# Shaping an antibody Fv against FtsZ

This site on the cell division protein FtsZ posed a mixed chemical problem. A strand rich in small residues offered backbone hydrogen bonds but little side-chain bulk to grip, while a nearby loop set acidic and basic residues side by side. Covering such polar groups strips them of water, a cost that a binder must repay with new interactions.

Target sequence: MIGMHYGTASVPRSEVLPGTMLQHHGKTYRASANVEKGLYAFNIFEKTIIKSDSVVVLLNERGEPMVH

Starting antibody Fv: VH: QVQLVQSGAEVKKPGASVKVSCKASGYNFTYNALNWMRQAPGQGLEWMGWISLSGTGQKYADKFQGRVTFTLDTSISTAYMELSRLRSDDTAVYYCARPPPGGYSFFAYWGQGTLVTVSS VL: DVVMTQSPLSLPVTLGQPASISCRSSQSAPSRKRRSYLHWYLQKPGQSPQLLIYKLSNRYSGVPDRFSGSGSGTDFTLKISRVEAEDVGVYYCMQSWEAPATFGQGTKLEIK

Every structure and outcome described here was computed, and none came from an experiment. HC and LC denote the antibody's heavy and light chains, and numbering runs sequentially along each chain. Each design carried one substitution and was compared with the parent, the best design up to that point.

## 1. HC P101G

HC P101, in CDR-H3, only grazed target E15. With glycine in its place, the design ranked lower than the parent and was set aside.

The modelled pose was too uncertain for contacts to explain the result. Proline restricts the backbone and glycine frees it, so the loop may have lost useful rigidity.

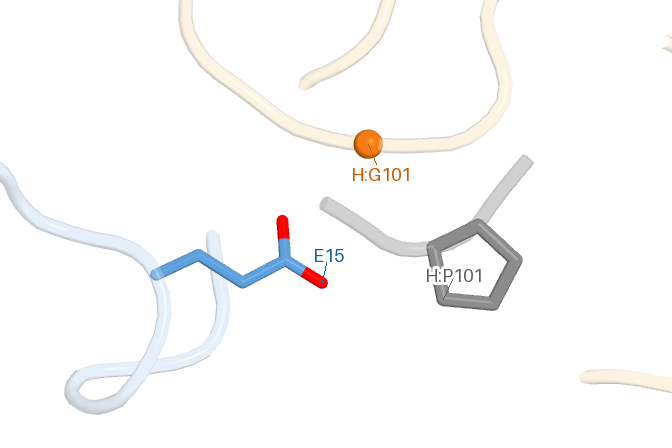
HC P101G is shown with the old side chain in gray, the new residue in orange and target E15 in blue. These views use one predicted model apiece and draw its polar contacts as dashes; the discussion ignores those that don't recur across predictions.

## 2. HC Y31W

In CDR-H1, HC Y31 lay against target S10, V11, P12 and S54. Enlarging it to tryptophan left the ranking about the same, and the parent was kept.

HC W31 rested on target P12 alone, while HC S54 gained contact with target S10 and HC K59 with target Y6. A different aromatic ring over the proline was apparently an adequate substitute.

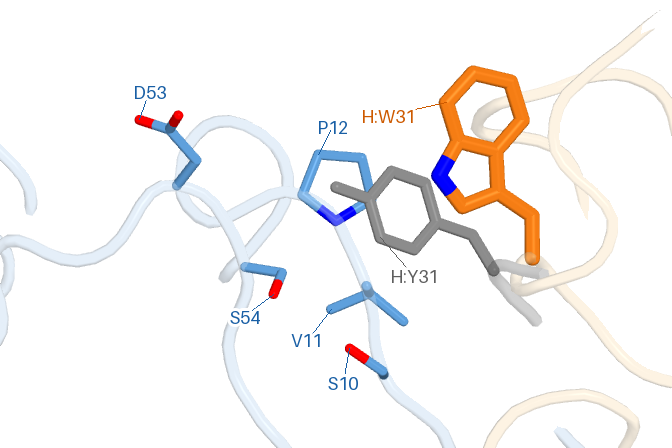
HC Y31W is shown with target S10, V11, P12, D53 and S54.

## 3. HC S52T

HC S52, in CDR-H2, hydrogen-bonded to the backbone of target T8. Threonine, which adds a methyl group, scored about level with the parent and was not adopted.

HC T52 exchanged that bond for packing against target A9. HC G57 and Q58 gained backbone hydrogen bonds with target T8 and Y6, respectively, but CDR-H3 lost packing against target V11 and E64. These gains and losses may have cancelled.

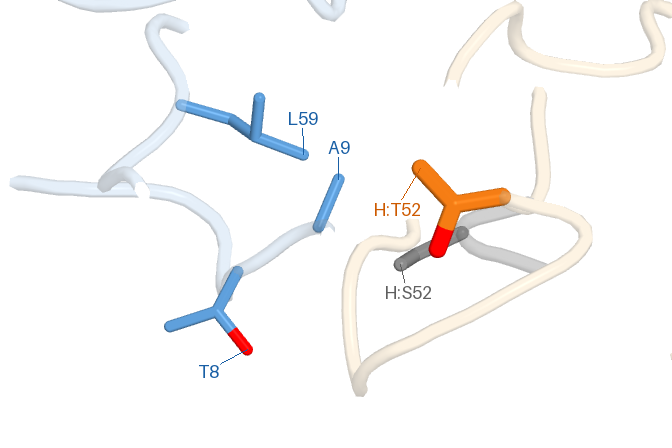
HC S52T appears beside target T8, A9 and L59.

## 4. LC R34K

LC R34, in CDR-L1, formed a salt bridge with target E64 and leaned against target R62 despite their shared charge. The predicted effect of lysine was neutral, so arginine stayed.

LC K34 remained near target R62 without the packing or the salt bridge. Contacts also shifted in the heavy chain, so the bridge either contributed little or was compensated elsewhere.

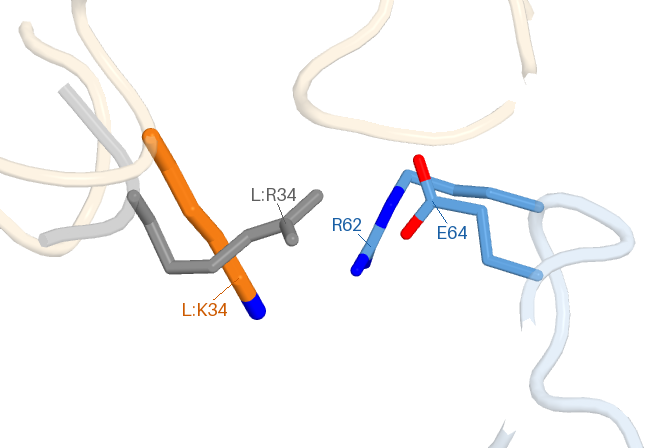
LC R34K is drawn with target R62 and E64.

## 5. HC T30R

HC T30, in CDR-H1, made only slight contact with target S10. The arginine design ranked alongside the parent, which was retained.

HC R30 likewise just brushed target S10. The longer, charged side chain seemingly found no partner at this edge of the interface.

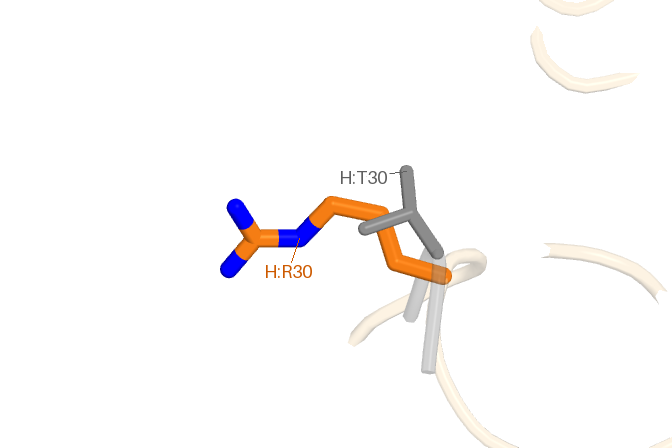
HC T30R is shown with no target residue close enough to be drawn.

## 6. HC G102N

The backbone of HC G102, in CDR-H3, hydrogen-bonded to target E15. Asparagine was neither favored nor disfavored by the calculation, and glycine remained.

HC N102 packed against target E15 instead of bonding to it, which suggested a roughly even exchange of interactions.

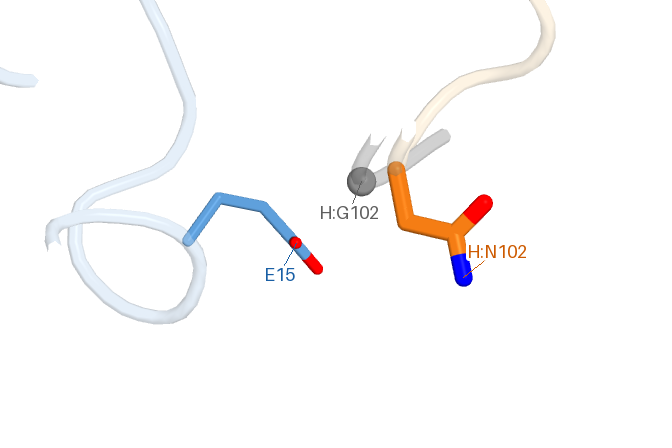
HC G102N appears next to target E15.

## 7. LC A99V

LC A99, in CDR-L3, sat against target E61. With valine there, the design scored above the parent, and the substitution was carried forward.

LC V99 reached both target E61 and R62. Elsewhere, HC S54 gained packing against target S10, and HC Y104 lost it against target V11. Glutamate and arginine carry their charges on hydrocarbon stems, and valine's extra methyl groups probably covered more of that nonpolar surface.

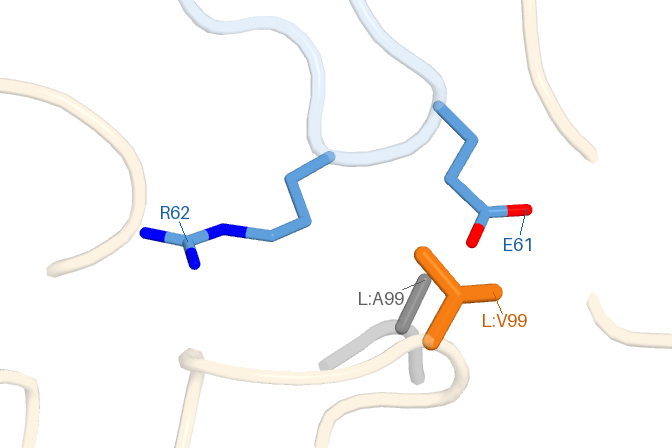
LC A99V is shown with target E61 and R62.

## 8. HC G55Y

HC G55, in CDR-H2, lightly touched target T8 and A9. Substituting tyrosine had a large negative predicted effect, and the parent stood.

No reliable pose emerged, leaving the cause uncertain. The ring may have been too bulky to fit beside the target strand, or the loop may have needed backbone angles that glycine adopts most easily.

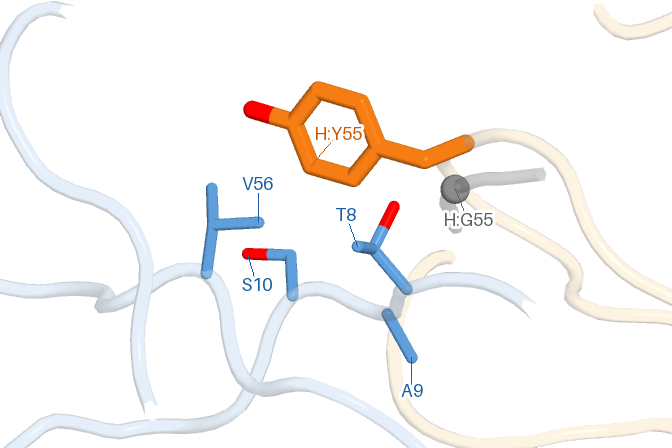
HC G55Y is drawn with target T8, A9, S10 and V56.

## 9. HC S54N

HC S54, in CDR-H2, packed against target S10 and hydrogen-bonded to its backbone. The asparagine design ranked far higher and became the parent, now carrying HC S54N and LC A99V.

HC N54 bonded to both the backbone and side chain of target T8 and rested against target A9, while HC T56 rearranged its own bonds to target T8. Two contacts of the starting design also reappeared: HC Y31 against target S54, and the backbone bond between HC N32 and target S10. Asparagine's amide reaches farther than serine's hydroxyl and has separate donor and acceptor groups, which probably suited this polar strand.

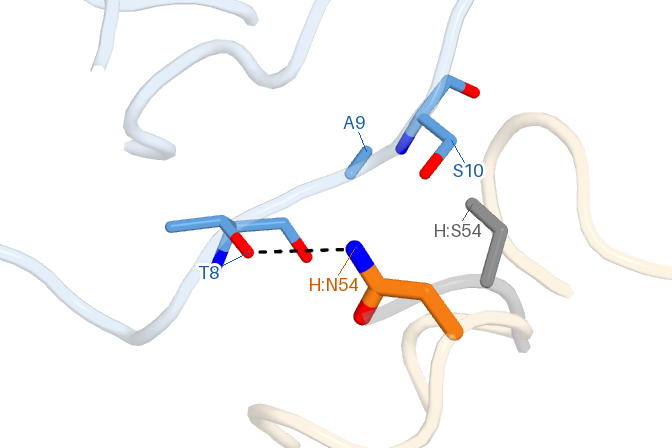
HC S54N appears beside target T8, A9 and S10.

## 10. LC Y37K

LC Y37, in CDR-L1, scarcely reached target E64. Lysine there scored about the same as the parent and was not kept.

LC K37 packed against target E64 and formed a salt bridge with it, but LC R34 lost its bridge to the same glutamate. The new charge pair seemed merely to replace an existing one.

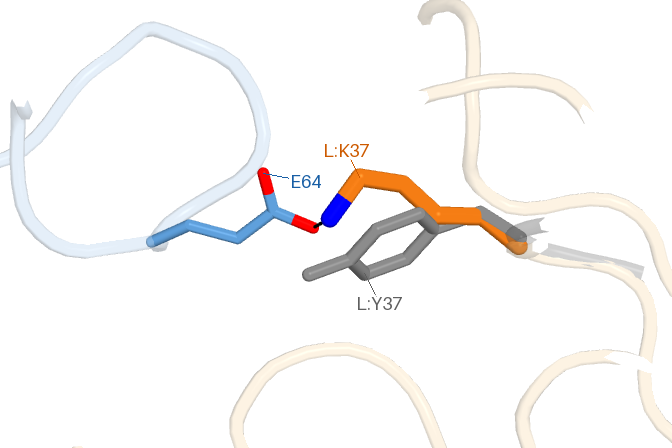
LC Y37K is shown with target E64.

## 11. HC Y31S

This substitution put a small hydroxyl side chain in place of HC Y31, which spanned target S10, V11, P12 and S54. The design scored far below the parent and was dropped.

HC S31 touched target A9 and S10 and bonded to the latter's backbone, but no longer covered the other three residues. HC N32 and S52 lost hydrogen bonds to the strand, and HC N54 lost its packing against target A9. The ring had probably both buried surface and helped seat its neighbors.

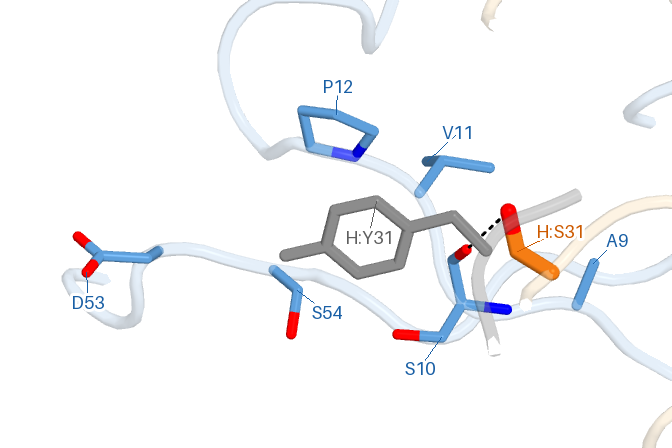
HC Y31S is drawn with target A9, S10, V11, P12, D53 and S54.

## 12. HC W50Y

HC W50, in CDR-H2, contacted target Y6, L59, E61, R62 and G63 and hydrogen-bonded to the backbone of target E61. Tyrosine was strongly disfavored by the calculation, so tryptophan stayed.

HC Y50 bonded to the backbone of target N60 but packed only against target R62 and G63. Its single ring apparently could not span the surface covered by tryptophan's fused rings.

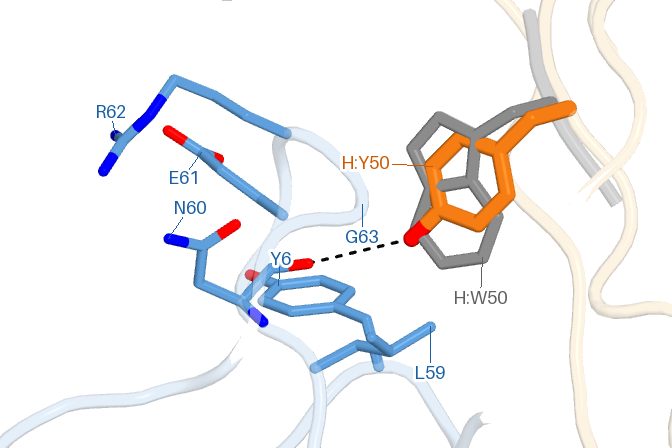
HC W50Y is shown among target Y6, L59, N60, E61, R62 and G63.

## 13. HC P100Q

HC P100, in CDR-H3, had no consistent contact with the target. The predicted effect of glutamine was negative, and the parent was unchanged.

HC Q100 had no lasting target contact either, so contacts did not explain the result. This proline, like its neighbor, may have helped hold the loop in shape.

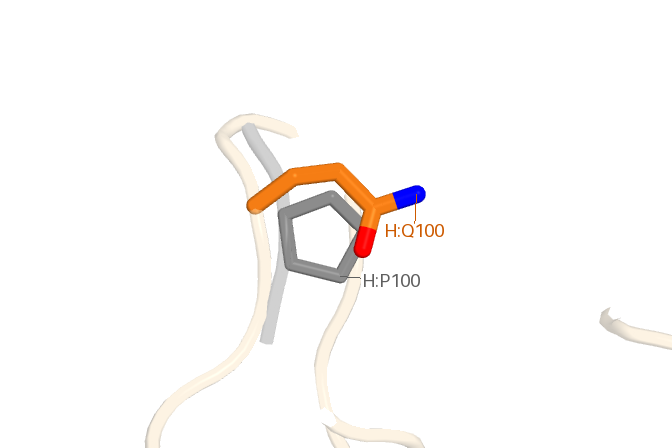
HC P100Q appears with no target residue near enough to be drawn.

## 14. HC W50L

Here leucine replaced HC W50, whose rings linked target Y6 and L59 with the target loop from E61 to G63. The design ranked far lower than the parent and was discarded.

HC L50 touched only target R62. HC S52 and K59 gained packing against target G7 and E61, respectively, but HC N32 and S52 lost their hydrogen bonds to the strand. Together with the tyrosine result, this suggested that neither hydrophobicity nor aromaticity sufficed without tryptophan's breadth and well-placed hydrogen-bond donor.

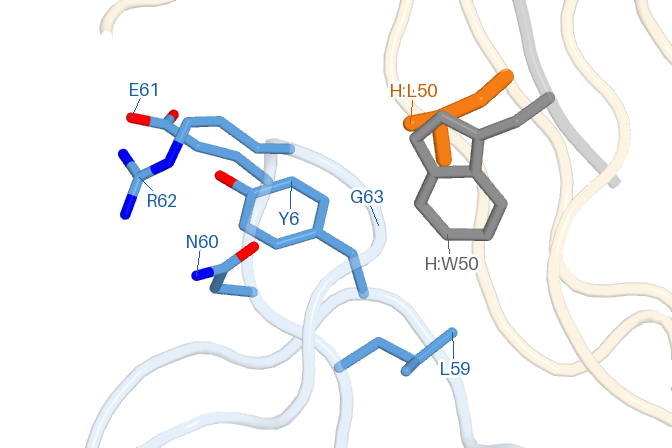
HC W50L is drawn with target Y6, L59, N60, E61, R62 and G63.

## 15. HC Y31D

Aspartate introduced a short, acidic side chain where HC Y31 had covered target S10, V11, P12 and S54. The predicted effect was strongly negative, and tyrosine was retained.

HC D31 reached only target A9 and S10, and HC N32, S52 and N54 lost the same contacts as in the serine design. Since neutral serine had also fared badly while tryptophan was tolerated in an earlier parent, the missing ring was a likelier cause than the charge.

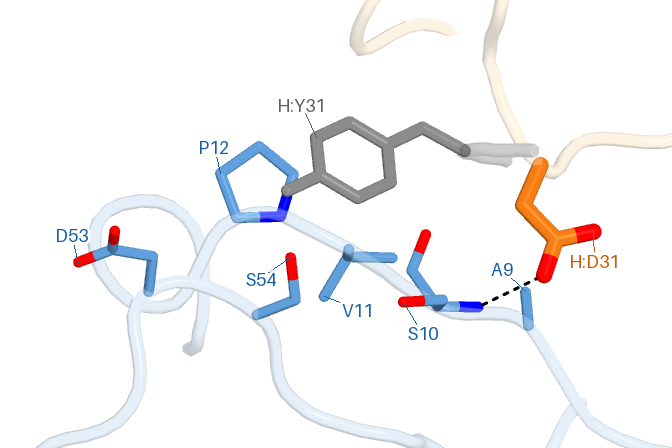
HC Y31D appears with target A9, S10, V11, P12, D53 and S54.

## 16. HC A33V

HC A33, in CDR-H1, made no persistent contact with the target. Valine was favored by the calculation and joined HC S54N and LC A99V in the new parent.

HC V33 only skimmed target L59 and G63, too little contact to explain the gain with confidence. It may have filled a small gap or steadied CDR-H1.

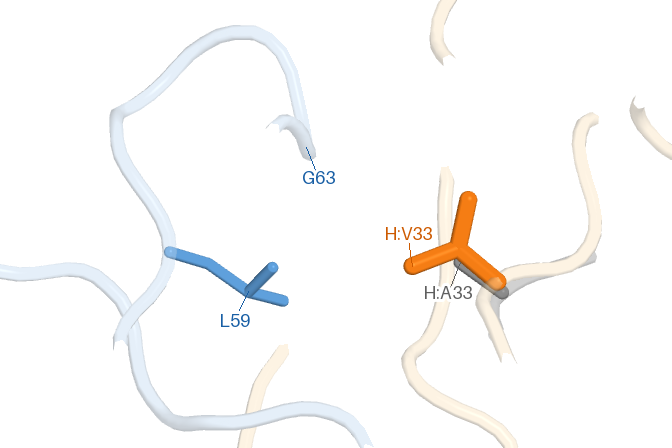
HC A33V is shown near target L59 and G63.

## 17. LC E98L

LC E98, in CDR-L3, made glancing contact with target R62. The leucine design ranked about level with the parent and was not taken up.

LC L98 touched target R62 just as lightly. Removing the negative charge had little consequence, so the glutamate had probably gained little from the nearby arginine.

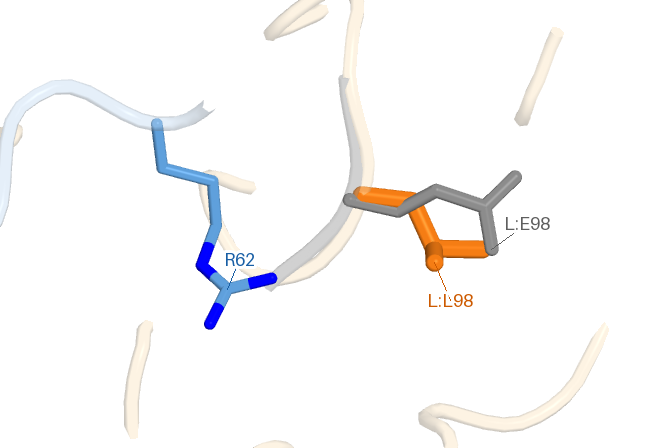
LC E98L is drawn beside target R62.

## The final design

The best design overall was design 16, which combined LC A99V, HC S54N and HC A33V. It ranked far higher than the starting Fv, and its interface was predicted with confidence.

Final sequence: VH: QVQLVQSGAEVKKPGASVKVSCKASGYNFTYNVLNWMRQAPGQGLEWMGWISLNGTGQKYADKFQGRVTFTLDTSISTAYMELSRLRSDDTAVYYCARPPPGGYSFFAYWGQGTLVTVSS VL: DVVMTQSPLSLPVTLGQPASISCRSSQSAPSRKRRSYLHWYLQKPGQSPQLLIYKLSNRYSGVPDRFSGSGSGTDFTLKISRVEAEDVGVYYCMQSWEVPATFGQGTKLEIK

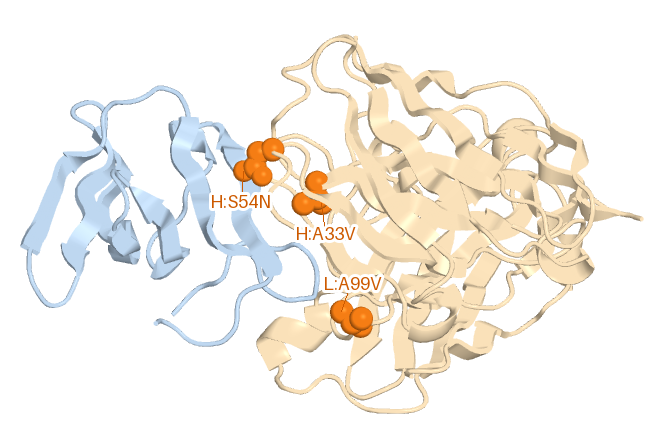
The whole final complex is shown with the target in pale blue, the binder in pale orange and the side chains from HC A33V, HC S54N and LC A99V as orange spheres.

## What this target wants from a binder

The predictions favored two large aromatic anchors. One was tryptophan at HC 50, spanning target Y6, L59 and the loop from E61 to G63. The other was a ring at HC 31 over target P12, where tyrosine and tryptophan fared similarly.

Along the target strand from T8 to S10, the favored design used compact polar residues. HC N32, S52 and T56 bonded to the target backbone, and HC N54, the largest predicted gain, bonded to target T8 and S10 in the final model. Near the charged loop, the calculation preferred valine to alanine at both LC 99 and HC 33.

Around this core, the model paired HC K59 with target E61, the backbone of HC G102 with target E15, and both LC R34 and HC S105 with target E64. HC Y104 lay across target V11, E64 and P65. Adding or removing charge at HC 30, LC 37 or LC 98 brought no predicted benefit.

The predictions argued most strongly against shrinking either aromatic anchor or placing a bulky ring at HC G55. They also favored keeping HC P100 and P101, even though these prolines made little or no contact with the target.